The target was a COX6B domain-containing protein from Echinostoma caproni, possibly a single domain of it, with the sequence: MTFVPNDPRFPNTNQASNCRQNFVDYFRCKKLFGDDYPPCNYFHRAYHLICPRFWVEDWEAQMEEGTYPYKF

The starting binder was a nanobody, numbered here sequentially along its chain: QVQLVESGGGLVQAGGSLKVSCAASGRTFGIDNLAWFRQAPGKEREFVSGIRWSGKTLYADSVKGRFTISRDNTKNTVSLQMDSLKPEDTAVYYCAAAELEPLSGGYLRLIVYWGQGTQVTVSS

Predicted starting complex, target first:
Amino acid sequence: MTFVPNDPRFPNTNQASNCRQNFVDYFRCKKLFGDDYPPCNYFHRAYHLICPRFWVEDWEAQMEEGTYPYKF
Amino acid sequence: QVQLVESGGGLVQAGGSLKVSCAASGRTFGIDNLAWFRQAPGKEREFVSGIRWSGKTLYADSVKGRFTISRDNTKNTVSLQMDSLKPEDTAVYYCAAAELEPLSGGYLRLIVYWGQGTQVTVSS
């Protein structure tokens, strides 16, 4: 049984923000530290656990196209 | 808290060179990456170059071969030597420091600290 503890930045009623924060932070981490920096993979695992699959599929496609609306 | 102060910006003619520097102070323990970003008017901030504590360097494609990043870990400084400057290099250059902070319960937090920026202007 896998338990994901609450992130104190995102209470239970704000899991969509938790999902998006981890998604964006994966790509920020890779930009800052490089594609070969294993600690960034924490964010990849986190958003795959937290986010609905169809959000992940849509957002990853947008990242590949360069159309995902986020800022550094 | 970490404070970052950039210096060395200015006006330079195309084809010229300029060195910008950044000093990190405060709680610098755990900072593994120092980086430069830049933002031209009306554009989004973009990554320019980064250097990890190990000395491993990263460069945006647009600056490879022209820019060189270096760091002095004893002084907590990072520098960017910019050669063969072009008008499109004109921007405010921001120093950034990044850490992955462990939180209770096994979470990680990405924290990015930003400097105030230094203007680099390349005239044609």
């Amino acid at each position: 049984m896998t338990f994901v503890p609450n992130d104190p930045r995102f209470p239970n009623t704000n899991q969509a923000s938790n999902c998006r924060q981890n998604f964006v932070d994966y790509f920020r981490c890779k930009k800052l530290f490089g594609d070969d920096y294993p600690p960034c993979n924490y964010f990849h695992r986190a958003y795959h656990l937290i986010c609905p699959r169809f959000w992940v599929e849509d957002w990853e496609a947008q990242m590949e196209e360069g159309t995902y609306p986020y800022k550094f | 808290q970490v404070q970052l102060v950039e210096s060395g910006g200015g006006l330079v003619q195309a084809g010229g060179s300029l060195k910008v520097s950044c000093a990190a102070s405060g709680r610098t323990f755990g900072i593994d990456n120092l980086a430069w970003f830049r933002q031209a008017p009306g554009k989004e901030r973009e990554f320019v170059s980064g250097i990890r504590w190990s000395g491993k360097t990263l460069y945006a494609d647009s600056v490879k071969g022209r820019f060189t990043i270096s760091r002095d870990n004893t002084k907590n400084t990072v520098s960017l030597q910019m050669d063969s400057l072009k008008p499109e290099d004109t921007a405010v250059y921001y120093c950034a420091a990044a850490e992955l902070e462990p939180l209770s319960g096994g979470y990680l937090r990405l924290i990015v600290y930003w400097g105030q920026g230094t203007q680099v202007t390349v005239s044609s």

The site on the target combined a helical surface, including D25, R28, C29, K31, L32, F33, P39, Y42 and F43, with loops carrying V4 to R9, G34, D36, Y37, K71 and F72. All structures and binding outcomes described here were computed, and none was measured in an assay.

In the starting complex, the binder's CDR3 laid A98, L100 and L110 against the target's helices, while its Y107, L108 and R109 reached the target's N-terminal loop and Y42. From CDR1, D32 and N33 hydrogen-bonded to target Y37 and the backbone of target L32, respectively. From CDR2, R52 and K56 formed salt bridges with target D36. Framework residues F37, F47 and W114 covered the target's K31, L32 and F72. This design served as the current lead until a variant surpassed it.

In the first step, introducing R to K at position 52 in CDR2 and G to S at position 105 in CDR3 sharply lowered the predicted affinity. Besides its salt bridge, R52 had hydrogen-bonded to the backbone of target F33 and lain against target F33 and Y37, whereas G105 only grazed target P5. The variant could not be docked reliably. Lysine keeps the charge but lacks arginine's flat guanidinium group, which may have mattered, although the serine could also have been responsible.

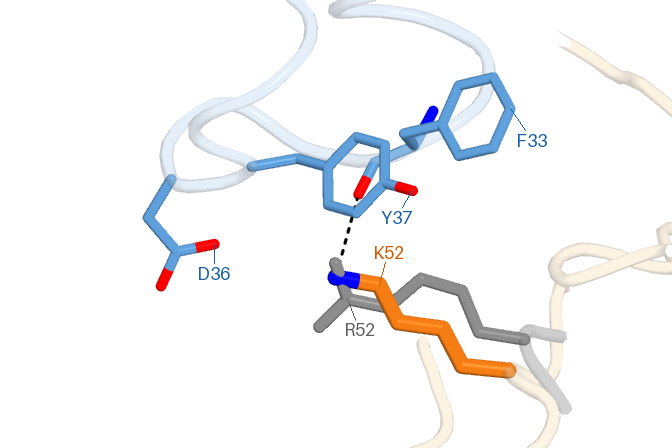
R to K at binder position 52 near target F33, D36 and Y37, with the old side chain in gray, the new one in orange and target residues in blue. These views use one predicted model apiece and draw its polar contacts as dashes; the text goes by what most predictions agree on, which may be fewer bonds.

For N to R at position 33 with R to Y at position 52, the model expected binding to fall. R33 retained the asparagine's contacts and added a hydrogen bond to the backbone of target K31. Y52 bonded to the backbone of target F33 and G34 but gave up D36 and Y37, and the binder's L58 lost its packing on target F33 and G34. The new hydrogen bonds apparently did not compensate.

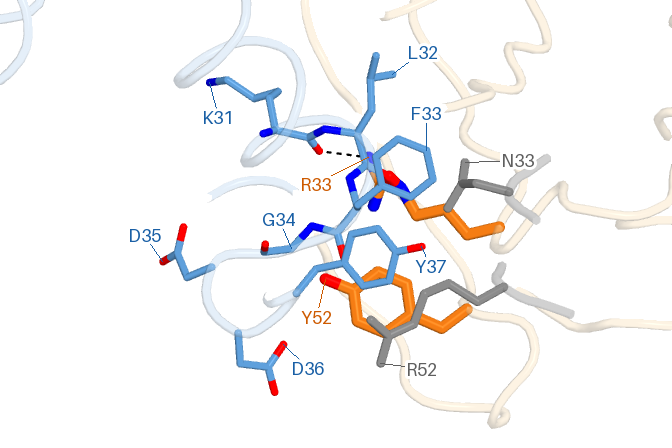
R to Y at position 52 and N to R at position 33, beside target K31 to Y37.

Given V to I at position 112 in CDR3, the binder was predicted to bind better. The valine had scarcely reached target L32, whereas isoleucine, one carbon larger, rested against it, probably filling a small hydrophobic gap. This variant became the current lead.

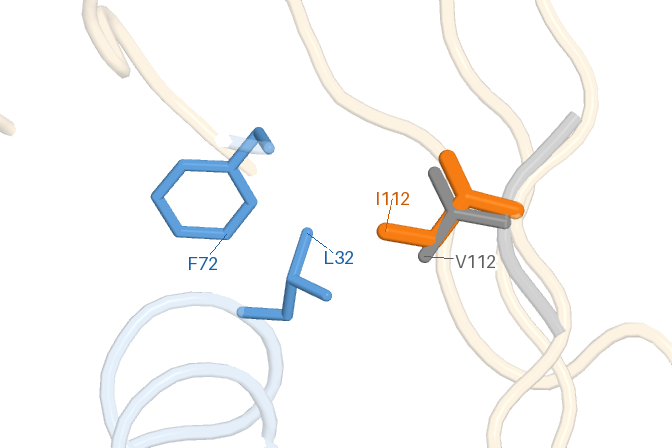
V to I at position 112, with target L32 and F72.

Introducing N to H at position 33 and L to Y at position 110 greatly reduced the predicted affinity. In the current lead, N33 bonded to the backbone of target L32, and L110 sat among target D25, R28, L32 and F43. No dependable complex emerged for the variant. Both replacements put rings where smaller side chains had fitted, so crowding at either site was plausible.

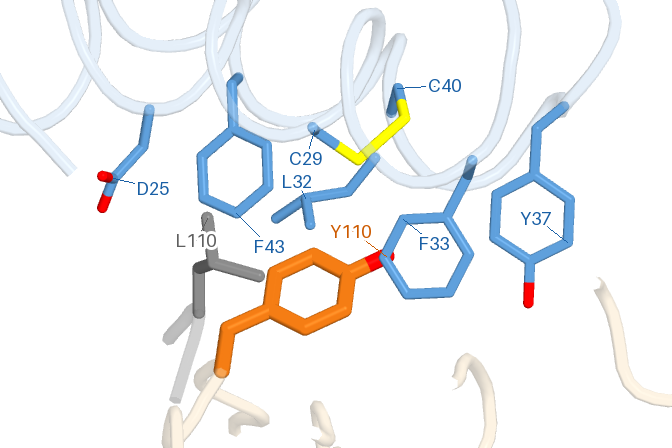
L to Y at position 110, overlaid on the earlier pose, with target D25, C29, L32, F33 and F43.

For R to S at position 52 alone, binding was expected to weaken. In the current lead the arginine lay against target F33 and Y37, without its earlier salt bridge, and serine made no persistent contact at all. The arginine therefore seemed useful for its reach and packing surface, quite apart from its charge.

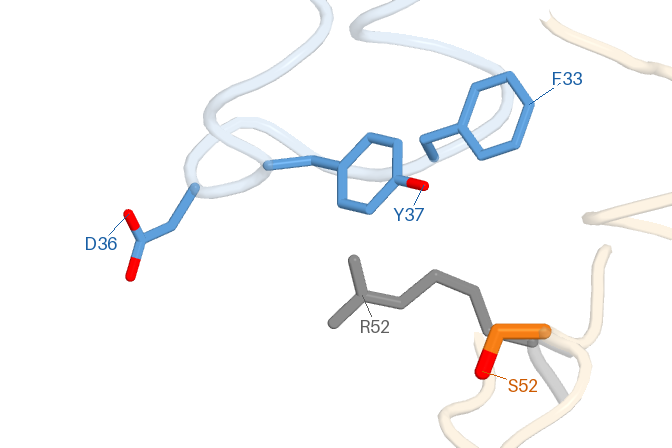
R to S at position 52, with target F33, D36 and Y37.

With I to P at position 112, the binder was predicted to bind far worse. The isoleucine had rested on target L32, and the proline variant had no well-defined binding mode. Proline offers less reach, lacks an amide hydrogen and restricts the backbone, so it may have both removed the contact and distorted the end of CDR3.

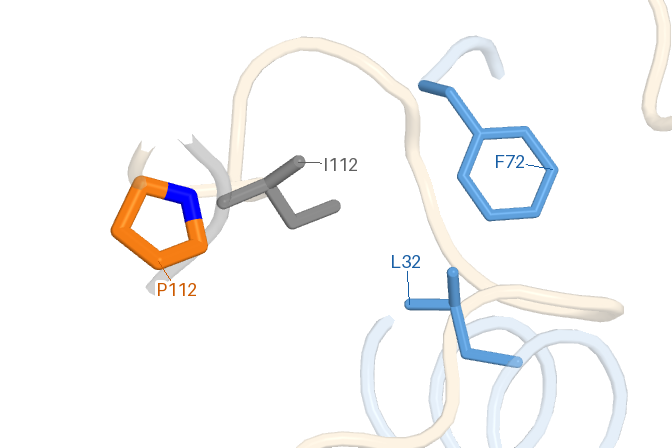
I to P at position 112, overlaid on the earlier pose, with target L32 and F72.

Introducing R to K at position 52 with L to D at position 100 lowered the predicted affinity severely, and the model could not place the variant with confidence. L100 had occupied a largely nonpolar pocket of target C29, F33, Y37, P39 and F43, where burying a carboxylate should be costly. The simultaneous loss of R52 from target F33 and Y37 prevented a clean attribution.

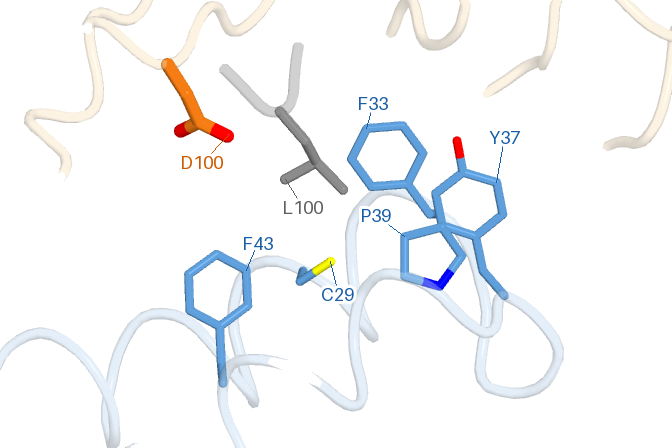
L to D at position 100, overlaid on the earlier pose, with target C29, F33, Y37, P39 and F43.

For A to G at position 98 and L to I at position 110, the model expected a steep fall in binding. The alanine had pressed on target L32 and F33, but glycine only brushed F33. I110 kept target D25, R28 and F43, and gained C29 while losing L32. Both mutations thus withdrew packing from target L32, a possible reason why such modest changes cost so much.

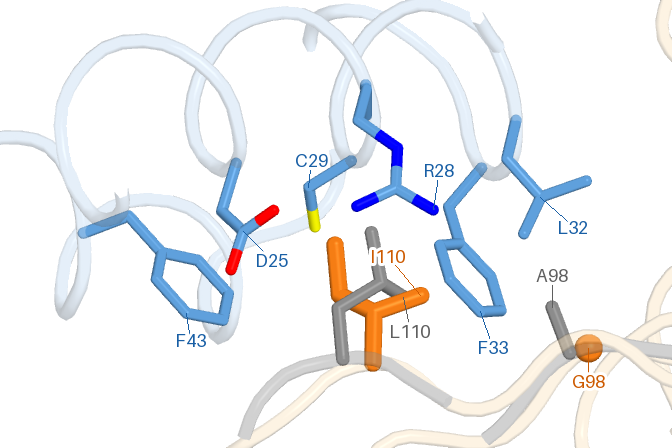
L to I at position 110 and A to G at position 98, with target D25, R28, C29, L32, F33 and F43.

Given N to G at position 33 and Y to F at position 107, the binder was predicted to bind about as well as before. Glycine forfeited the hydrogen bond to target L32 and most of the contact with target F33. Y107 had only skimmed target Y42 in the current lead, whereas F107 settled against target P5, N6 and D7. A loss and a gain may have cancelled, and neither mutation was kept.

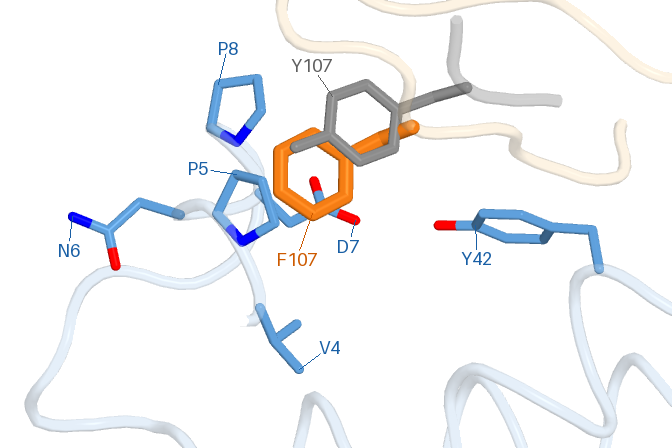
Y to F at position 107, with target V4 to P8 and Y42.

Introducing A to W at position 98 and G to K at position 106 markedly lowered the predicted affinity, leaving no credible docked structure. Tryptophan was probably too large for the space that alanine filled against target L32 and F33. G106 had hardly met target Y42, but replacing a glycine could also have restricted the loop's conformation.

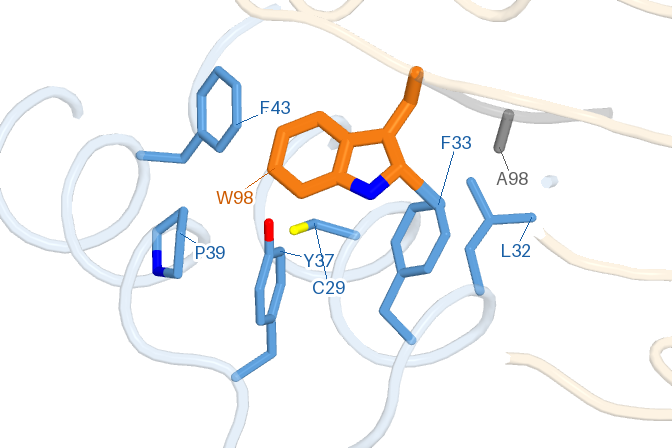
A to W at position 98, with target L32, F33 and neighbouring residues.

For L to F at position 58 in CDR2 and Y to H at position 107, the model expected binding to rise. F58 retained the leucine's contacts with target F33 and G34 and extended them to L32. H107 lay along target P5, N6 and D7 and hydrogen-bonded to their backbone and to target Y42, as suits a compact polar ring. Elsewhere, the binder's L103 gained contact with target R9 and its D32 left target F33. Either mutation could have supplied the benefit, and both passed into the current lead.

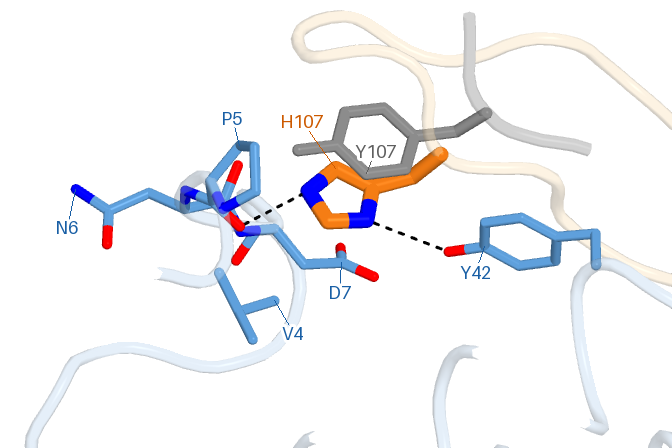
Y to H at position 107, with target V4 to D7 and Y42.

With R to I at position 52 and L to Y at position 100, predicted binding was much worse, and the variant's placement was uncertain. R52 had rested on target Y37, and L100 on target C29, P39 and F43. Isoleucine may have been too short for the first contact, and tyrosine too bulky or polar for the pocket.

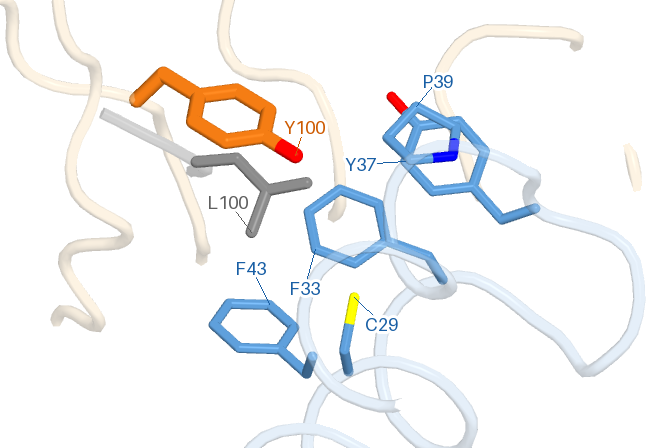
L to Y at position 100, overlaid on the earlier pose, with target C29, F33, Y37, P39 and F43.

Introducing H to F at position 107 and L to M at position 108 left the predicted affinity essentially unchanged. F107 still lay along target P5, N6 and D7 but lost the histidine's hydrogen bonds. M108 packed against target Y42, as leucine had, and added a hydrogen bond to it through the binder's backbone. Ring packing at position 107 may therefore have mattered more than hydrogen bonding, unless M108 offset the loss. The current lead was retained.

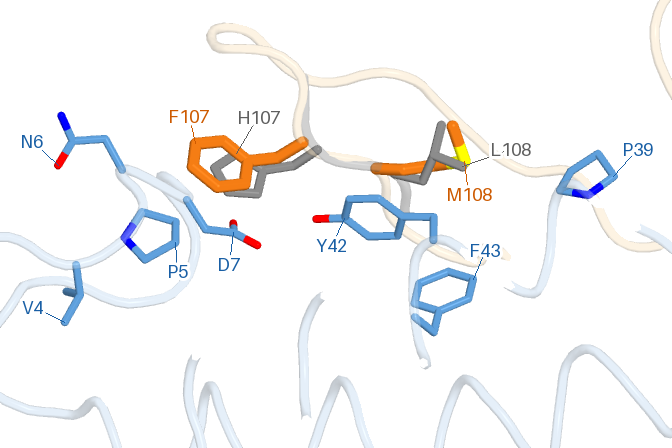
H to F at position 107 and L to M at position 108, with target V4 to D7, P39, Y42 and F43.

For R to F at position 109 and L to N at position 110, binding was expected to drop sharply, and no reliable complex was obtained. R109 had lain against target R9 despite their like charges, and L110 against target D25, R28 and L32. A shorter, polar asparagine would cover that surface poorly, though the phenylalanine's share of the effect was unknown.

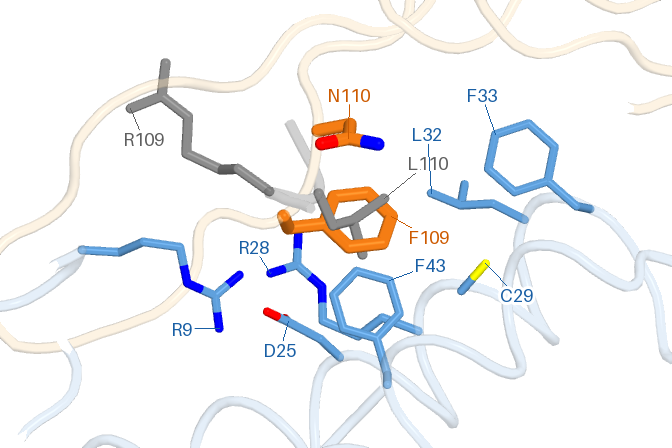
R to F at position 109 and L to N at position 110, with target R9, D25, R28, L32 and F43.

Given R to G at position 52 and L to D at position 110, the binder was predicted to bind far worse and found no convincing position on the target. Glycine removed the side chain that had covered target Y37. Aspartate might have paired with target R28, but it also replaced a hydrophobic contact with target L32 and put a negative charge near target D25.

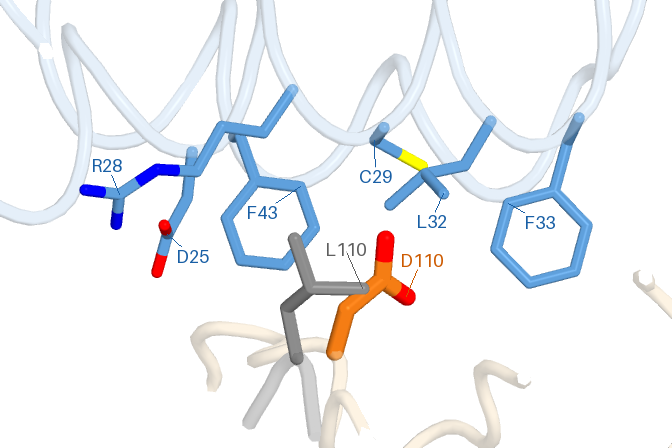
L to D at position 110, overlaid on the earlier pose, with target D25, R28, L32 and F43.

Introducing L to K at position 100 alone greatly lowered the predicted affinity, again without a trustworthy complex. Lysine placed a charge where leucine had nestled among target C29, P39 and F43. Together with the aspartate and tyrosine variants, this suggested a pocket suited to a nonpolar side chain of moderate size.

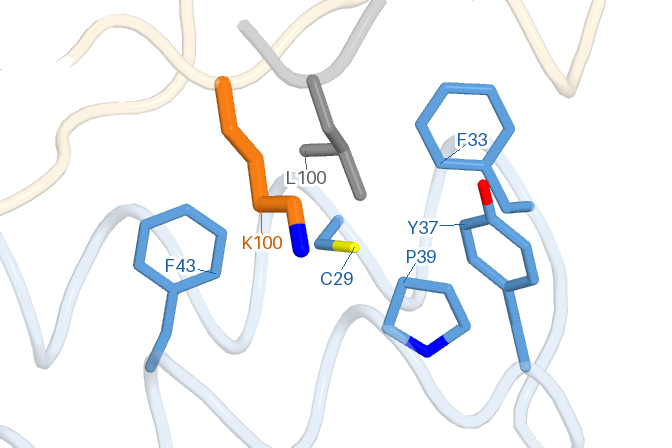
L to K at position 100, with target C29, F33, Y37, P39 and F43.

For G to R at position 30 and N to T at position 33, both in CDR1, the model expected binding to improve. Neither residue at position 30 made lasting contact with the target, and T33 reproduced the asparagine's packing on target L32 and F33 and its hydrogen bond to the L32 backbone. The binder's D32 lost its hydrogen bond to target Y37, and its R109 came close to the like charge of target R9. These contacts did not explain the gain. Both mutations entered the current lead.

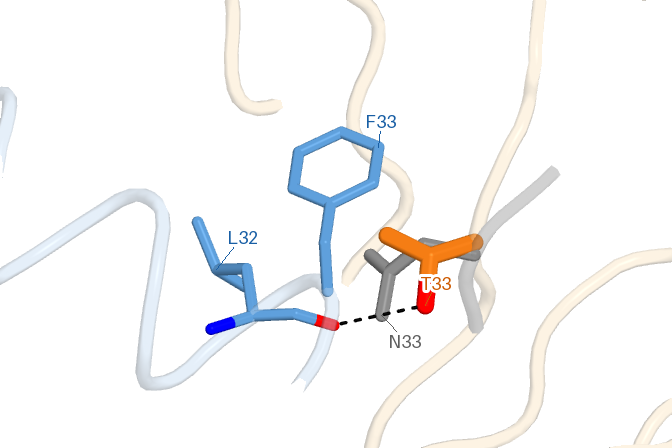
N to T at position 33, with target L32 and F33.

That variant was the best design overall, with a confidently modelled interface and predicted binding far better than at the start. It carried R30, T33, F58, H107 and I112 as its mutations, and its sequence was: QVQLVESGGGLVQAGGSLKVSCAASGRTFRIDTLAWFRQAPGKEREFVSGIRWSGKTFYADSVKGRFTISRDNTKNTVSLQMDSLKPEDTAVYYCAAAELEPLSGGHLRLIIYWGQGTQVTVSS

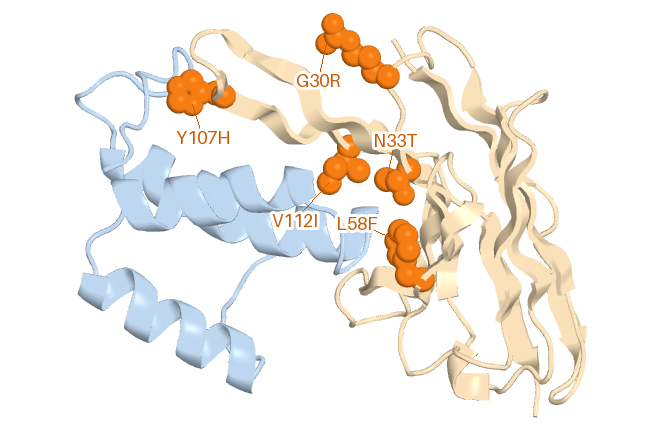
The whole final complex, with the target in pale blue, the binder in pale orange and side chains that differ from the start as orange spheres.

Taken together, the predictions favored close, mostly hydrophobic coverage of the target's L32 and F33 and the adjoining pocket. On the binder, this meant leucine at position 100 against target C29, P39 and F43, leucine at 110 against target D25, R28 and L32, a small alanine at 98 and isoleucine at 112. They also favored the long arginine at 52 across target F33 and Y37, with framework F37, F47 and W114 left in place around target K31, L32 and F72. Phenylalanine at 58, histidine at 107 and a small polar threonine at 33 belonged to improved designs, although each arrived with another mutation, and phenylalanine appeared acceptable at 107.

The predictions argued against lysine at 100, proline at 112 and serine at 52, each tested alone. On the weaker evidence of paired mutations, they also disfavored the other replacements tried for R52, aspartate or tyrosine at 100, glycine or tryptophan at 98, and polar, aromatic or even differently branched side chains at 110.